# A nanobody against a Campylobacter helveticus PemK/MazF family toxin

The target is a type II toxin-antitoxin system PemK/MazF family toxin from Campylobacter helveticus, possibly one domain of it: MMVLSNEICKGDIYLIQFDPTIGDEIAKTRPAVILDNNYSNLELRIVVPITSWQDKFETWDWMLKLNANTLNGLAKDSAINCYQIKSISLERFVKKIGVVNPHTLKMINLIITSILLILFRS

The binder is a nanobody (VHH), which starts as: QVQLQESGGGLVQAGGSLRLSCAASGRTASDYNMGWFRQAPGKEREFVAAINRILGRTKYVDSVKGRFTISRDNSKNTVYLEMNSLKPEDTAVYYCGAWDILTGGPYKTGEDIYWGQGTQVTVSS

Backbone model:
């Protein structure tokens, strides 16, 4: 595996090997969006995985639909699973397949913030 | 805490249309997932439609898909339910609800929801 950390940019989509996993953790080799700018001394990146779109995801608040296009390199319409945010080793990276636009990154950040921060509860 | 006031209910013939409004005060409506629920006499309150706070994504119960549309106007701090092709089965008190937690599926009543007072919709045959 020859992917270097300085080649990996926020907003890139990489194929990532998620196995081994336990329980409901996302598994298999899948695309994922890179969320961080790699400011640490660690060989880790923060990602959210992508899976194939399913109609039930319309009702899942953490699933962001991502239509396939030439820039993102996806073969079919997909969902970004923001609940499965992970910090992962560079050893799991396979290859870059595309990028998401800045609007998609903003939407991912809003969803993650909403998962982590409960606003207006008494 | 958010306060909700519904309006726009009334009597309408089958096949007709109504637009319900839910005005929010005390807090900004776009800071909440917002939705409509309805309760017919002798029945439990049931989910009708919702619009989430993050993406404005909409959810509908199957019986209203294609006939009802939920929308949000942030400038008026108001959520709407456009109801078309109304049927006698749609007769109920309609309640506006607001909540801030995320969900993976159709929302159920009785959770941490701030409720309005309700507005009656009656559809005559």
């Amino acid at each position: 595996m020859m992917v270097l950390s300085n080649e990996i940019c926020k907003g890139d989509i990489y194929l990532i090997q998620f196995d081994p996993t336990i329980g409901d953790e996302i598994a298999k080799t899948r695309p994922a969006v890179i969320l961080d700018n790699n400011y640490s001394n660690l060989e880790l990146r923060i990602v959210v995985p992508i899976t194939s779109w399913q109609d039930k995801f319309e009702t899942w608040d953490w699933m962001l639909k991502l239509n396939a296009n030439t820039l993102n390199g996806l073969a079919k319409d997909s969902a970004i699973n923001c609940y499965q945010i992970k910090s992962i080793s560079l050893e799991r990276f396979v290859k870059k397949i595309g990028v998401v636009n800045p609007h998609t990154l903003k939407m991912i950040n809003l969803i993650i913030t909403s998962i982590l921060l409960i606003l207006f509860r008494s | 805490q958010v306060q909700l006031q519904e309006s726009g209910g009334g009597l309408v013939q089958a096949g007709g249309s109504l637009r319900l409004s839910c005005a929010a005060s005390g807090r900004t409506a776009s800071d909440y997932n917002m939705g409509w629920f309805r309760q017919a006499p002798g029945k439990e309150r049931e989910f009708v439609a919702a619009i989430n706070r993050i993406l404005g994504r909409t959810k509908y119960v199957d019986s209203v898909k294609g006939r009802f549309t939920i929308s949000r106007d942030n400038s008026k701090n108001t959520v709407y339910l456009e109801m078309n092709s109304l049927k006698p089965e749609d007769t109920a008190v309609y309640y506006c609800g607001a909540w801030d937690i995320l969900t993976g599926g159709p929302y159920k009543t009785g959770e941490d929801i701030y409720w309005g007072q309700g507005t009656q919709v009656t559809v005559s045959s």

Numbering is sequential along each chain, not by an antibody scheme. The site has two parts. In one, the target's helical Glu58 and Thr59 lead through a loop, Trp60–Asp61–Trp62, into a strand at Met63 and Leu64. The other is a largely hydrophobic helix running from Met107 toward the C-terminal Phe120 and Arg121. The starting binder meets both parts with CDR2 and CDR3, while CDR1 rests on the target's Phe120.

Structures and outcomes alike are computed, not measured, with effects on binding judged by how a model scores the interface. Each variant is made from the running best and compared with it, and mutations always refer to the binder.

1. The variant p.Tyr32Ile/p.Lys59Asn is about level with the starting design by the score. In CDR1, Tyr32 originally lies against the target's Phe120. In CDR2, Lys59 forms a salt bridge with the target's Asp61 and both touches Thr59 and hydrogen-bonds to its backbone. The mutations remove an aromatic ring and a positive charge, but the variant's pose is too uncertain to show what replaces these contacts. The starting design remains the running best.

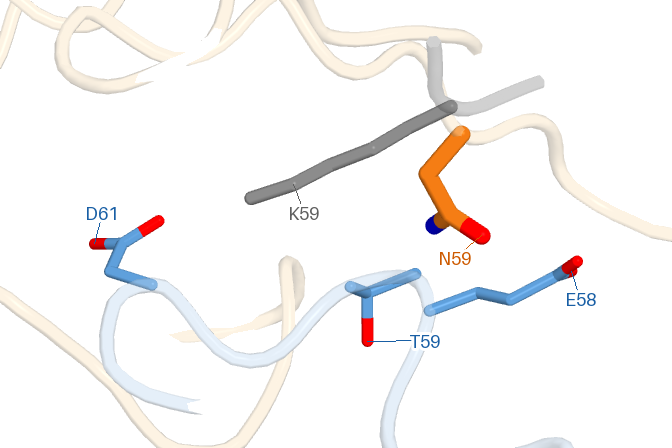
The p.Lys59Asn site beside the target's Glu58, Thr59 and Asp61, with the old side chain gray, the new one orange and target residues blue. Here and below, any dashes link polar atoms that lie close in one sampled model; the text follows the consensus of the predictions, so the two can differ.

2. By the score, p.Leu55Phe/p.Arg57Val/p.Asp112Gln is inferior. In the running best, Leu55 of CDR2 nestles against the target's Leu64, Met107 and Ile111, while its neighbor Arg57 hydrogen-bonds to the target backbone at Phe57, Trp60 and Met63. Asp112 of CDR3 pairs with the target's Arg121. Valine cannot make side-chain hydrogen bonds and glutamine has no charge, so lost polar contacts are a plausible cause. However, the variant has no reliable pose, and no single mutation can be blamed.

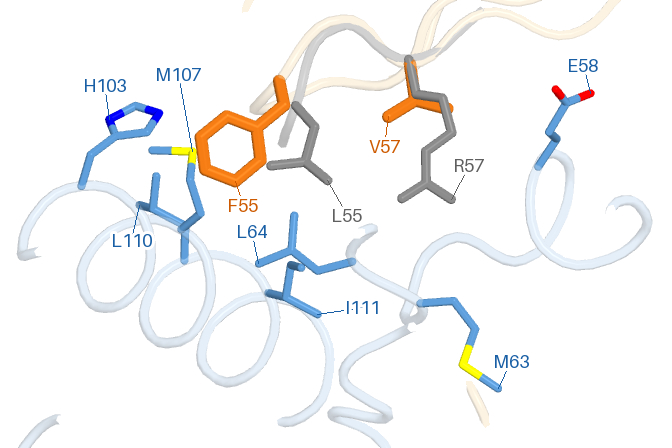
The mutations p.Arg57Val and p.Leu55Phe, laid onto the earlier design's pose, near the target's Glu58, Met63, Leu64, Met107 and Ile111.

3. Three CDR3 mutations, p.Gly104Lys/p.Tyr107Phe/p.Lys108Glu, give a variant that is superior by the score. Gly104 only grazes the target, whereas Lys104 lies against its Trp60, as a long aliphatic side chain can against an indole ring. Positions 107 and 108 previously have no persistent contact; now Phe107 meets the target's Thr59, and Glu108 brushes its Lys56 and Trp60. The pose also shifts. The binder's Asp31 leaves the target's Phe120 for Ile118 and a salt bridge with Arg121, and the binder's Asn33 gains a hydrogen bond to Asp61. The benefit belongs to the set, and all three mutations are carried forward.

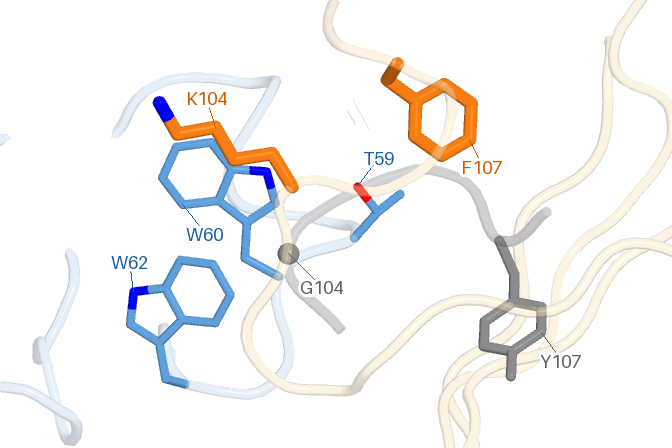
The mutations p.Gly104Lys and p.Tyr107Phe, with the target's Thr59, Trp60 and Trp62.

4. The single mutation p.Arg57Asn is inferior by the score. From CDR2, arginine hydrogen-bonds to the target backbone at Trp60 and Met63, while asparagine keeps no lasting contact. The binder's Asn52 also loses its hold on the target's Thr59 and Asp61. Asparagine can donate hydrogen bonds, but it is probably too short to deliver them here. Arg57 stays.

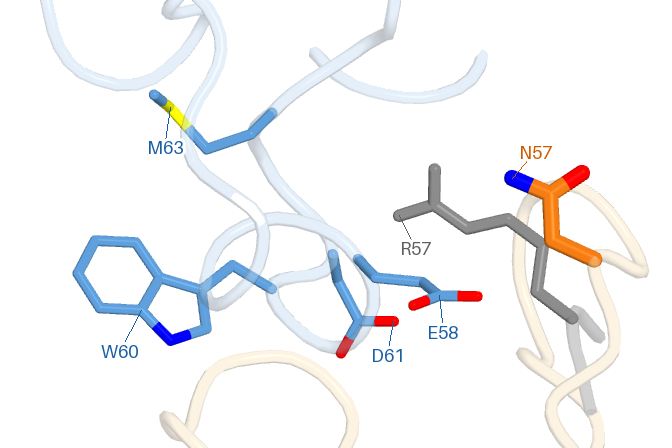
The p.Arg57Asn site, with the target's Glu58, Trp60, Asp61 and Met63.

5. With p.Leu102Val, the variant is far inferior by the score. In the running best, this CDR3 leucine sits among the target's Trp62, Tyr83, Ile115 and Leu119, a hydrophobic pocket joining the two parts of the site. Valine is also nonpolar, but it is shorter and branches next to the backbone. It may fit the pocket poorly, although the pose is too uncertain to confirm this. Leucine is retained.

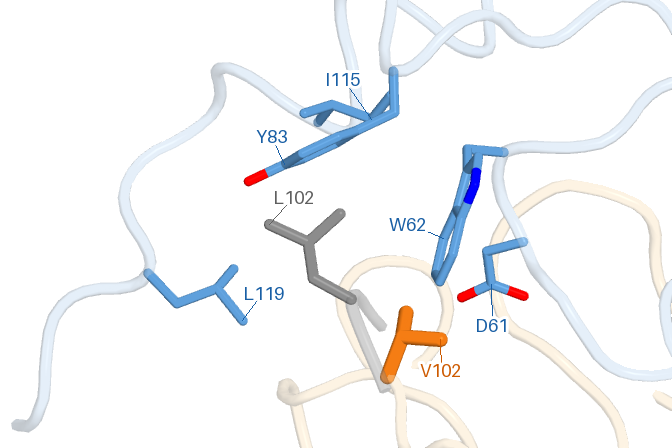
The p.Leu102Val site among the target's Asp61, Trp62, Tyr83, Ile115 and Leu119.

6. The pair p.Thr28Asn/p.Phe107Glu proves superior by the score. Position 28 in CDR1 stays peripheral, trading a glancing contact with the target's Ser122 for one with Arg121. In CDR3, Glu107 gives up the phenylalanine's contact with the target's Thr59 and finds no regular partner. Elsewhere, the binder's Arg57 adds a hydrogen bond to the backbone of the target's Glu58. The contacts at the mutated positions do not explain the gain. Both mutations enter the running best.

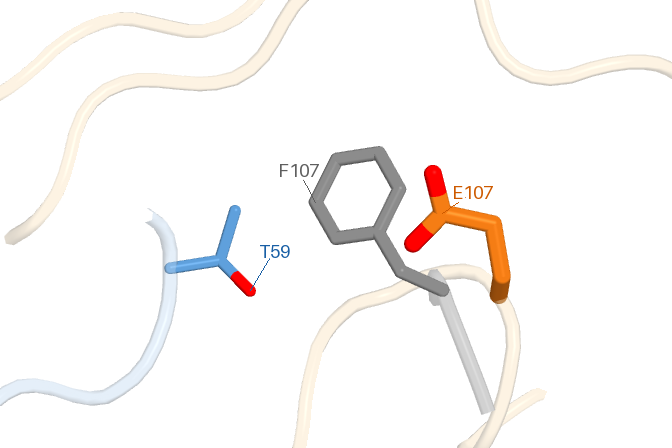
The p.Phe107Glu site beside the target's Thr59.

7. In CDR1, p.Asp31Leu/p.Asn33Ile is far inferior by the score. Before the change, Asp31 touches the target's Ile118 and pairs with its Arg121, and Asn33 hydrogen-bonds to its Asp61. Hydrocarbon side chains can make neither polar interaction, which may leave two target charges without partners. The model cannot place this variant with confidence, and both mutations are dropped.

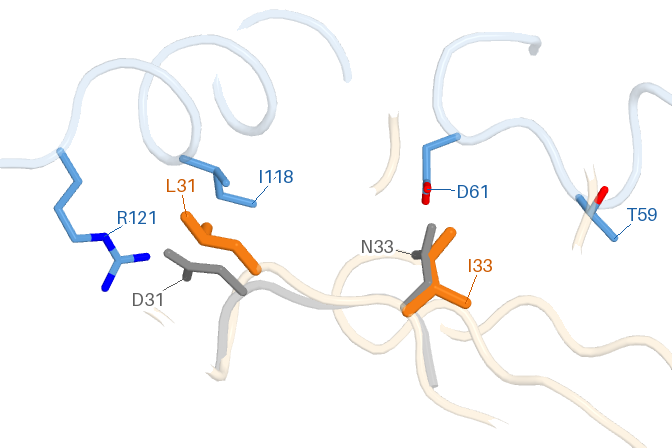
The mutations p.Asp31Leu and p.Asn33Ile, laid onto the earlier design's pose, with the target's Thr59, Asp61, Ile118 and Arg121.

8. On its own, p.Asp31Tyr is much inferior by the score. Tyrosine could in principle cover the target's Ile118, but it cannot reproduce the salt bridge to Arg121, and no dependable pose emerges. Leucine and tyrosine are both larger than aspartate and uncharged, so lost charge, added bulk or both may be responsible. The running best keeps Asp31.

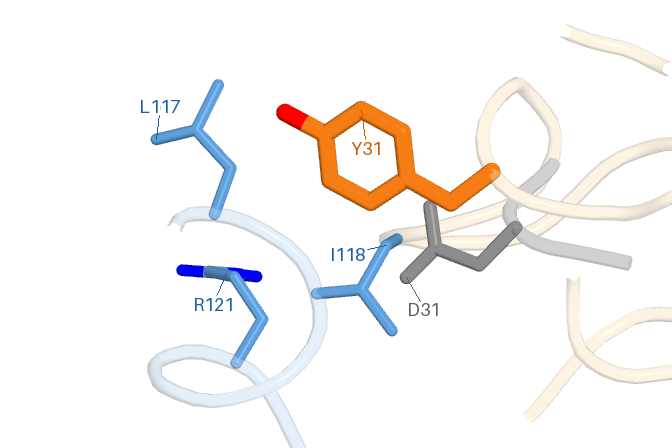
The p.Asp31Tyr site near the target's Leu117, Ile118 and Arg121.

9. The CDR2 mutation p.Asn52Leu is far superior by the score. Asparagine touches the target's Thr59 and Asp61 and hydrogen-bonds to the Thr59 backbone; leucine keeps only the contact with Asp61. Around it, the binder's Asn33 settles against Asp61, and framework Phe47 comes to lie on the target's Glu58 and Thr59. Some contacts go, including those of the binder's Asp31 and Leu55 with the target's Ile118 and Ile111, respectively. A nonpolar side chain of similar size may seat this face of the nanobody better, outweighing a lost hydrogen bond. This variant becomes the running best.

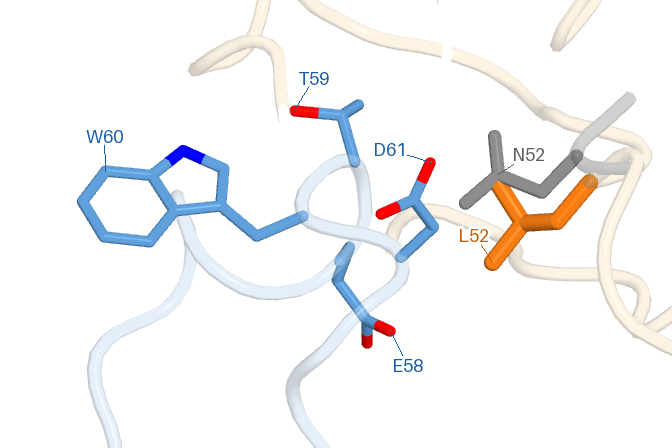
The p.Asn52Leu site, with the target's Glu58, Thr59, Trp60 and Asp61.

10. The score ranks p.Arg57Phe/p.Thr103Ile as far inferior. By now the binder's Arg57 has two roles, hydrogen-bonding to the target backbone at Asp61 and Met63 while lying along Met107 and Ile111. Thr103 of CDR3 merely skims the target's Thr59 and Trp62. Phenylalanine could supply nonpolar contact but not the hydrogen bonds. That loss is a likely cause, though the pose is unresolved and Ile103 may contribute. Neither mutation is kept.

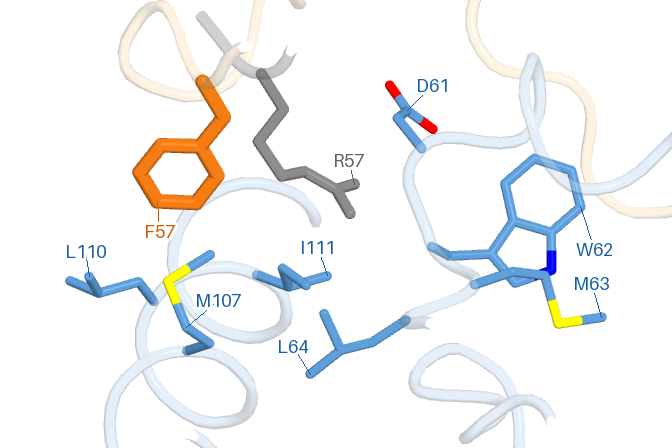
The p.Arg57Phe site, with the target's Asp61, Met63, Met107 and Ile111.

11. The variant p.Arg57Lys/p.Lys104Glu is also far inferior by the score. Lys57 preserves the charge and the hydrogen bond to the target's Met63 backbone, but loses the bond to Asp61 and the contacts with Met107 and Ile111. Glu104 still lies on the target's Trp60. The pose shifts, detaching the binder's Asn33 from Asp61 and its Phe47 from Glu58. Arginine's broad guanidinium group may be hard to replace, but the charge reversal at 104, near an acidic stretch of the target, could also matter. The running best stands.

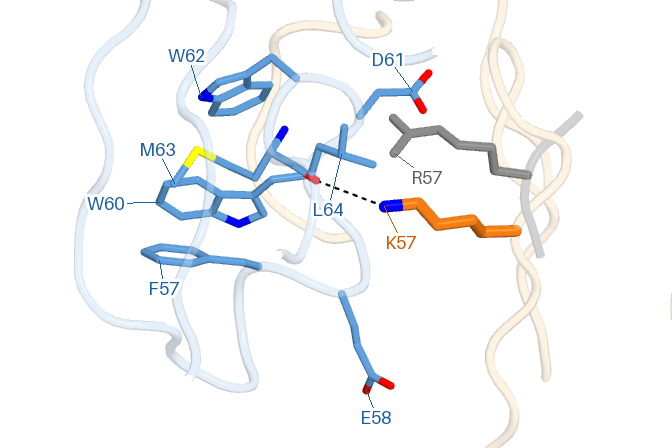
The p.Arg57Lys site beside the target segment from Phe57 to Leu64.

12. Alone, p.Asn33Lys is greatly inferior by the score. The CDR1 asparagine rests on the target's Asp61 and hydrogen-bonds to it. Lysine instead makes a salt bridge with Asp61 and a hydrogen bond to the target's Thr59 backbone, which looks attractive. Yet the binder's Phe47 comes away from Glu58 and Thr59, and its Arg53 from the target's Ile118. The longer side chain may disturb the surrounding fit more than its charge repays. Asn33 remains.

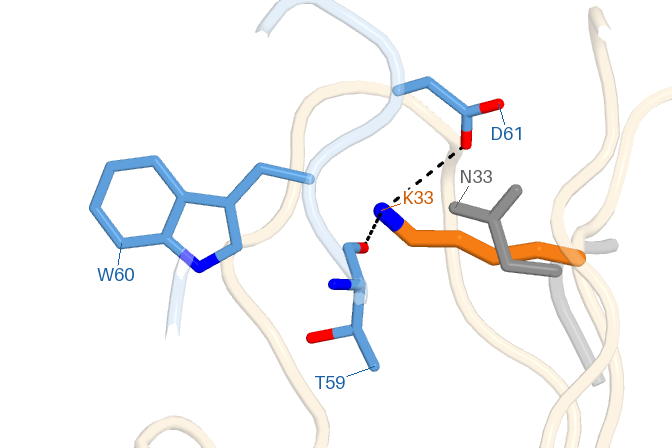
The p.Asn33Lys site, with the target's Thr59, Trp60 and Asp61.

13. By the score, the CDR3 variant p.Asp100Gly/p.Lys104Pro/p.Glu111Ile is inferior and is set aside. Position 100 stays in marginal contact with the target's Asp61, and position 111 has no stable contact before or after. Pro104 adds the target's Trp62 to the existing contact with Trp60. Meanwhile, the binder's Phe47, Arg57 and Ile101 lose contact with the target's Glu58, Met107 and Asp61, respectively. Glycine and proline may alter the loop's preferred shape, but the mutations cannot be separated.

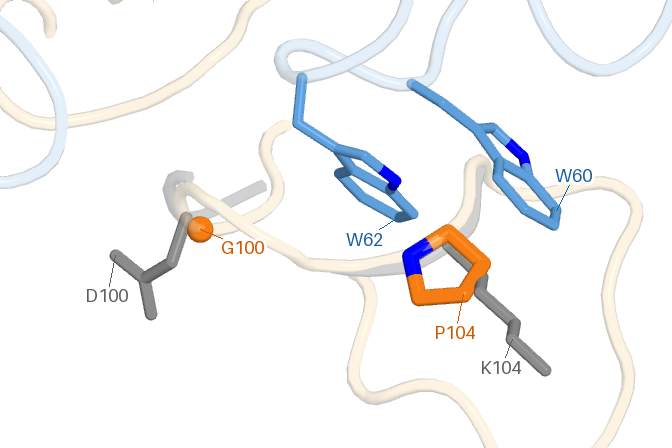
The mutations p.Lys104Pro and p.Asp100Gly, with the target's Trp60 and Trp62.

14. The neighboring CDR3 mutations p.Ile101Pro/p.Leu102Gly are inferior by the score. Ile101 rests against the target's Asp61 and Ile118, which proline only skims. Gly102 retains the main-chain hydrogen bond to Asp61 but vacates the pocket formed by the target's Trp62, Tyr83, Ile115 and Leu119. Lost hydrophobic burial probably contributes. The binder's Lys104 gains main-chain hydrogen bonds to the target's Thr59 and Trp60, which may soften the loss. The running best is unchanged.

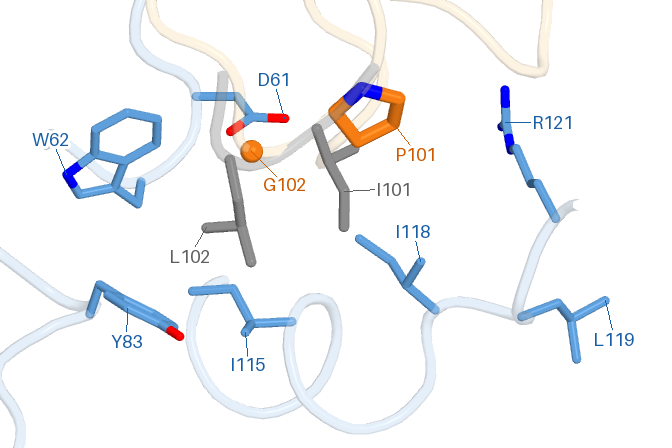
The mutations p.Leu102Gly and p.Ile101Pro, with the target's Asp61, Trp62, Tyr83, Ile115, Ile118 and Leu119.

15. The variant p.Asp100Glu/p.Thr103Asn/p.Gly105Thr is far inferior by the score. In the running best, these CDR3 residues contribute little directly: Asp100 grazes the target's Asp61, Thr103 grazes its Thr59 and Trp62, and Gly105 has no sustained contact. The variant cannot be positioned reliably, and the old contacts do not explain so large a loss. These residues may instead shape the loop that presents Leu102.

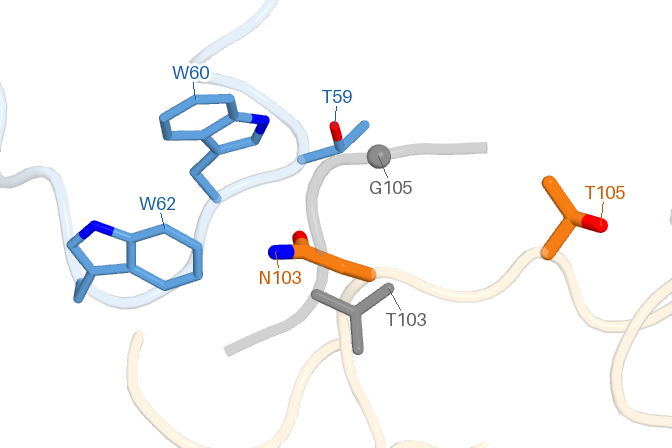
The mutations p.Thr103Asn and p.Gly105Thr, near the target's Thr59, Trp60 and Trp62.

The best design overall is variant 9, which differs from the start by p.Thr28Asn/p.Asn52Leu/p.Gly104Lys/p.Tyr107Glu/p.Lys108Glu. It is far superior to the starting design by the score, and its interface is predicted with confidence.

Its sequence is: QVQLQESGGGLVQAGGSLRLSCAASGRNASDYNMGWFRQAPGKEREFVAAILRILGRTKYVDSVKGRFTISRDNSKNTVYLEMNSLKPEDTAVYYCGAWDILTKGPEETGEDIYWGQGTQVTVSS

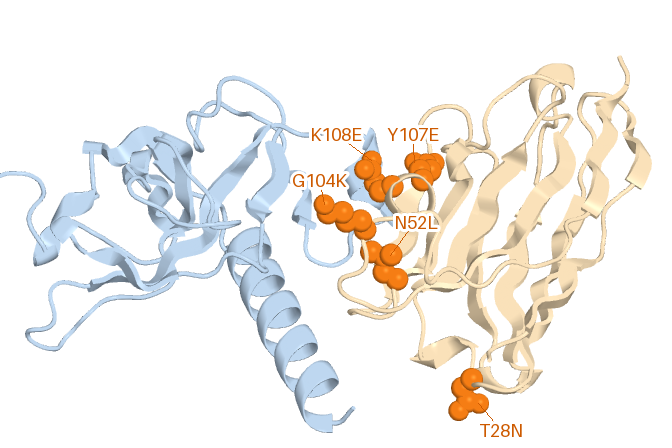
The whole final complex, with the target pale blue, the binder pale orange and side chains that differ from the start as orange spheres.

The predictions favor a binder that holds the target's Trp60–Trp62 loop and hydrophobic helix together. They favor leucine at binder position 102, filling the pocket of Trp62, Tyr83, Ile115 and Leu119, and arginine at 57, reaching the target backbone while covering Met107 and Ile111. Beside the target's Asp61, they prefer a compact hydrogen-bond donor at 33 and nonpolar leucine at 52. Aspartate is preferred at 31, at least before Leu52 is introduced.

Other modelled contacts have weaker support, since none is tested alone. The binder's Ile54, Leu55 and Ile101 line the helix, and its Phe47 and Trp99 cover the target's Thr59. Its Lys104 lies on Trp60, while its Lys59 and Glu108 pair with the target's Glu58 and Lys56, respectively.

The predictions disfavor shortening the side chains at 57 or 102, placing lysine at 33 or a bulky neutral residue at 31, and changing several CDR3 residues around Leu102 in the ways tried in variants 13 to 15. On this surface, overall fit appears to matter more to predicted binding than any one added salt bridge or hydrogen bond.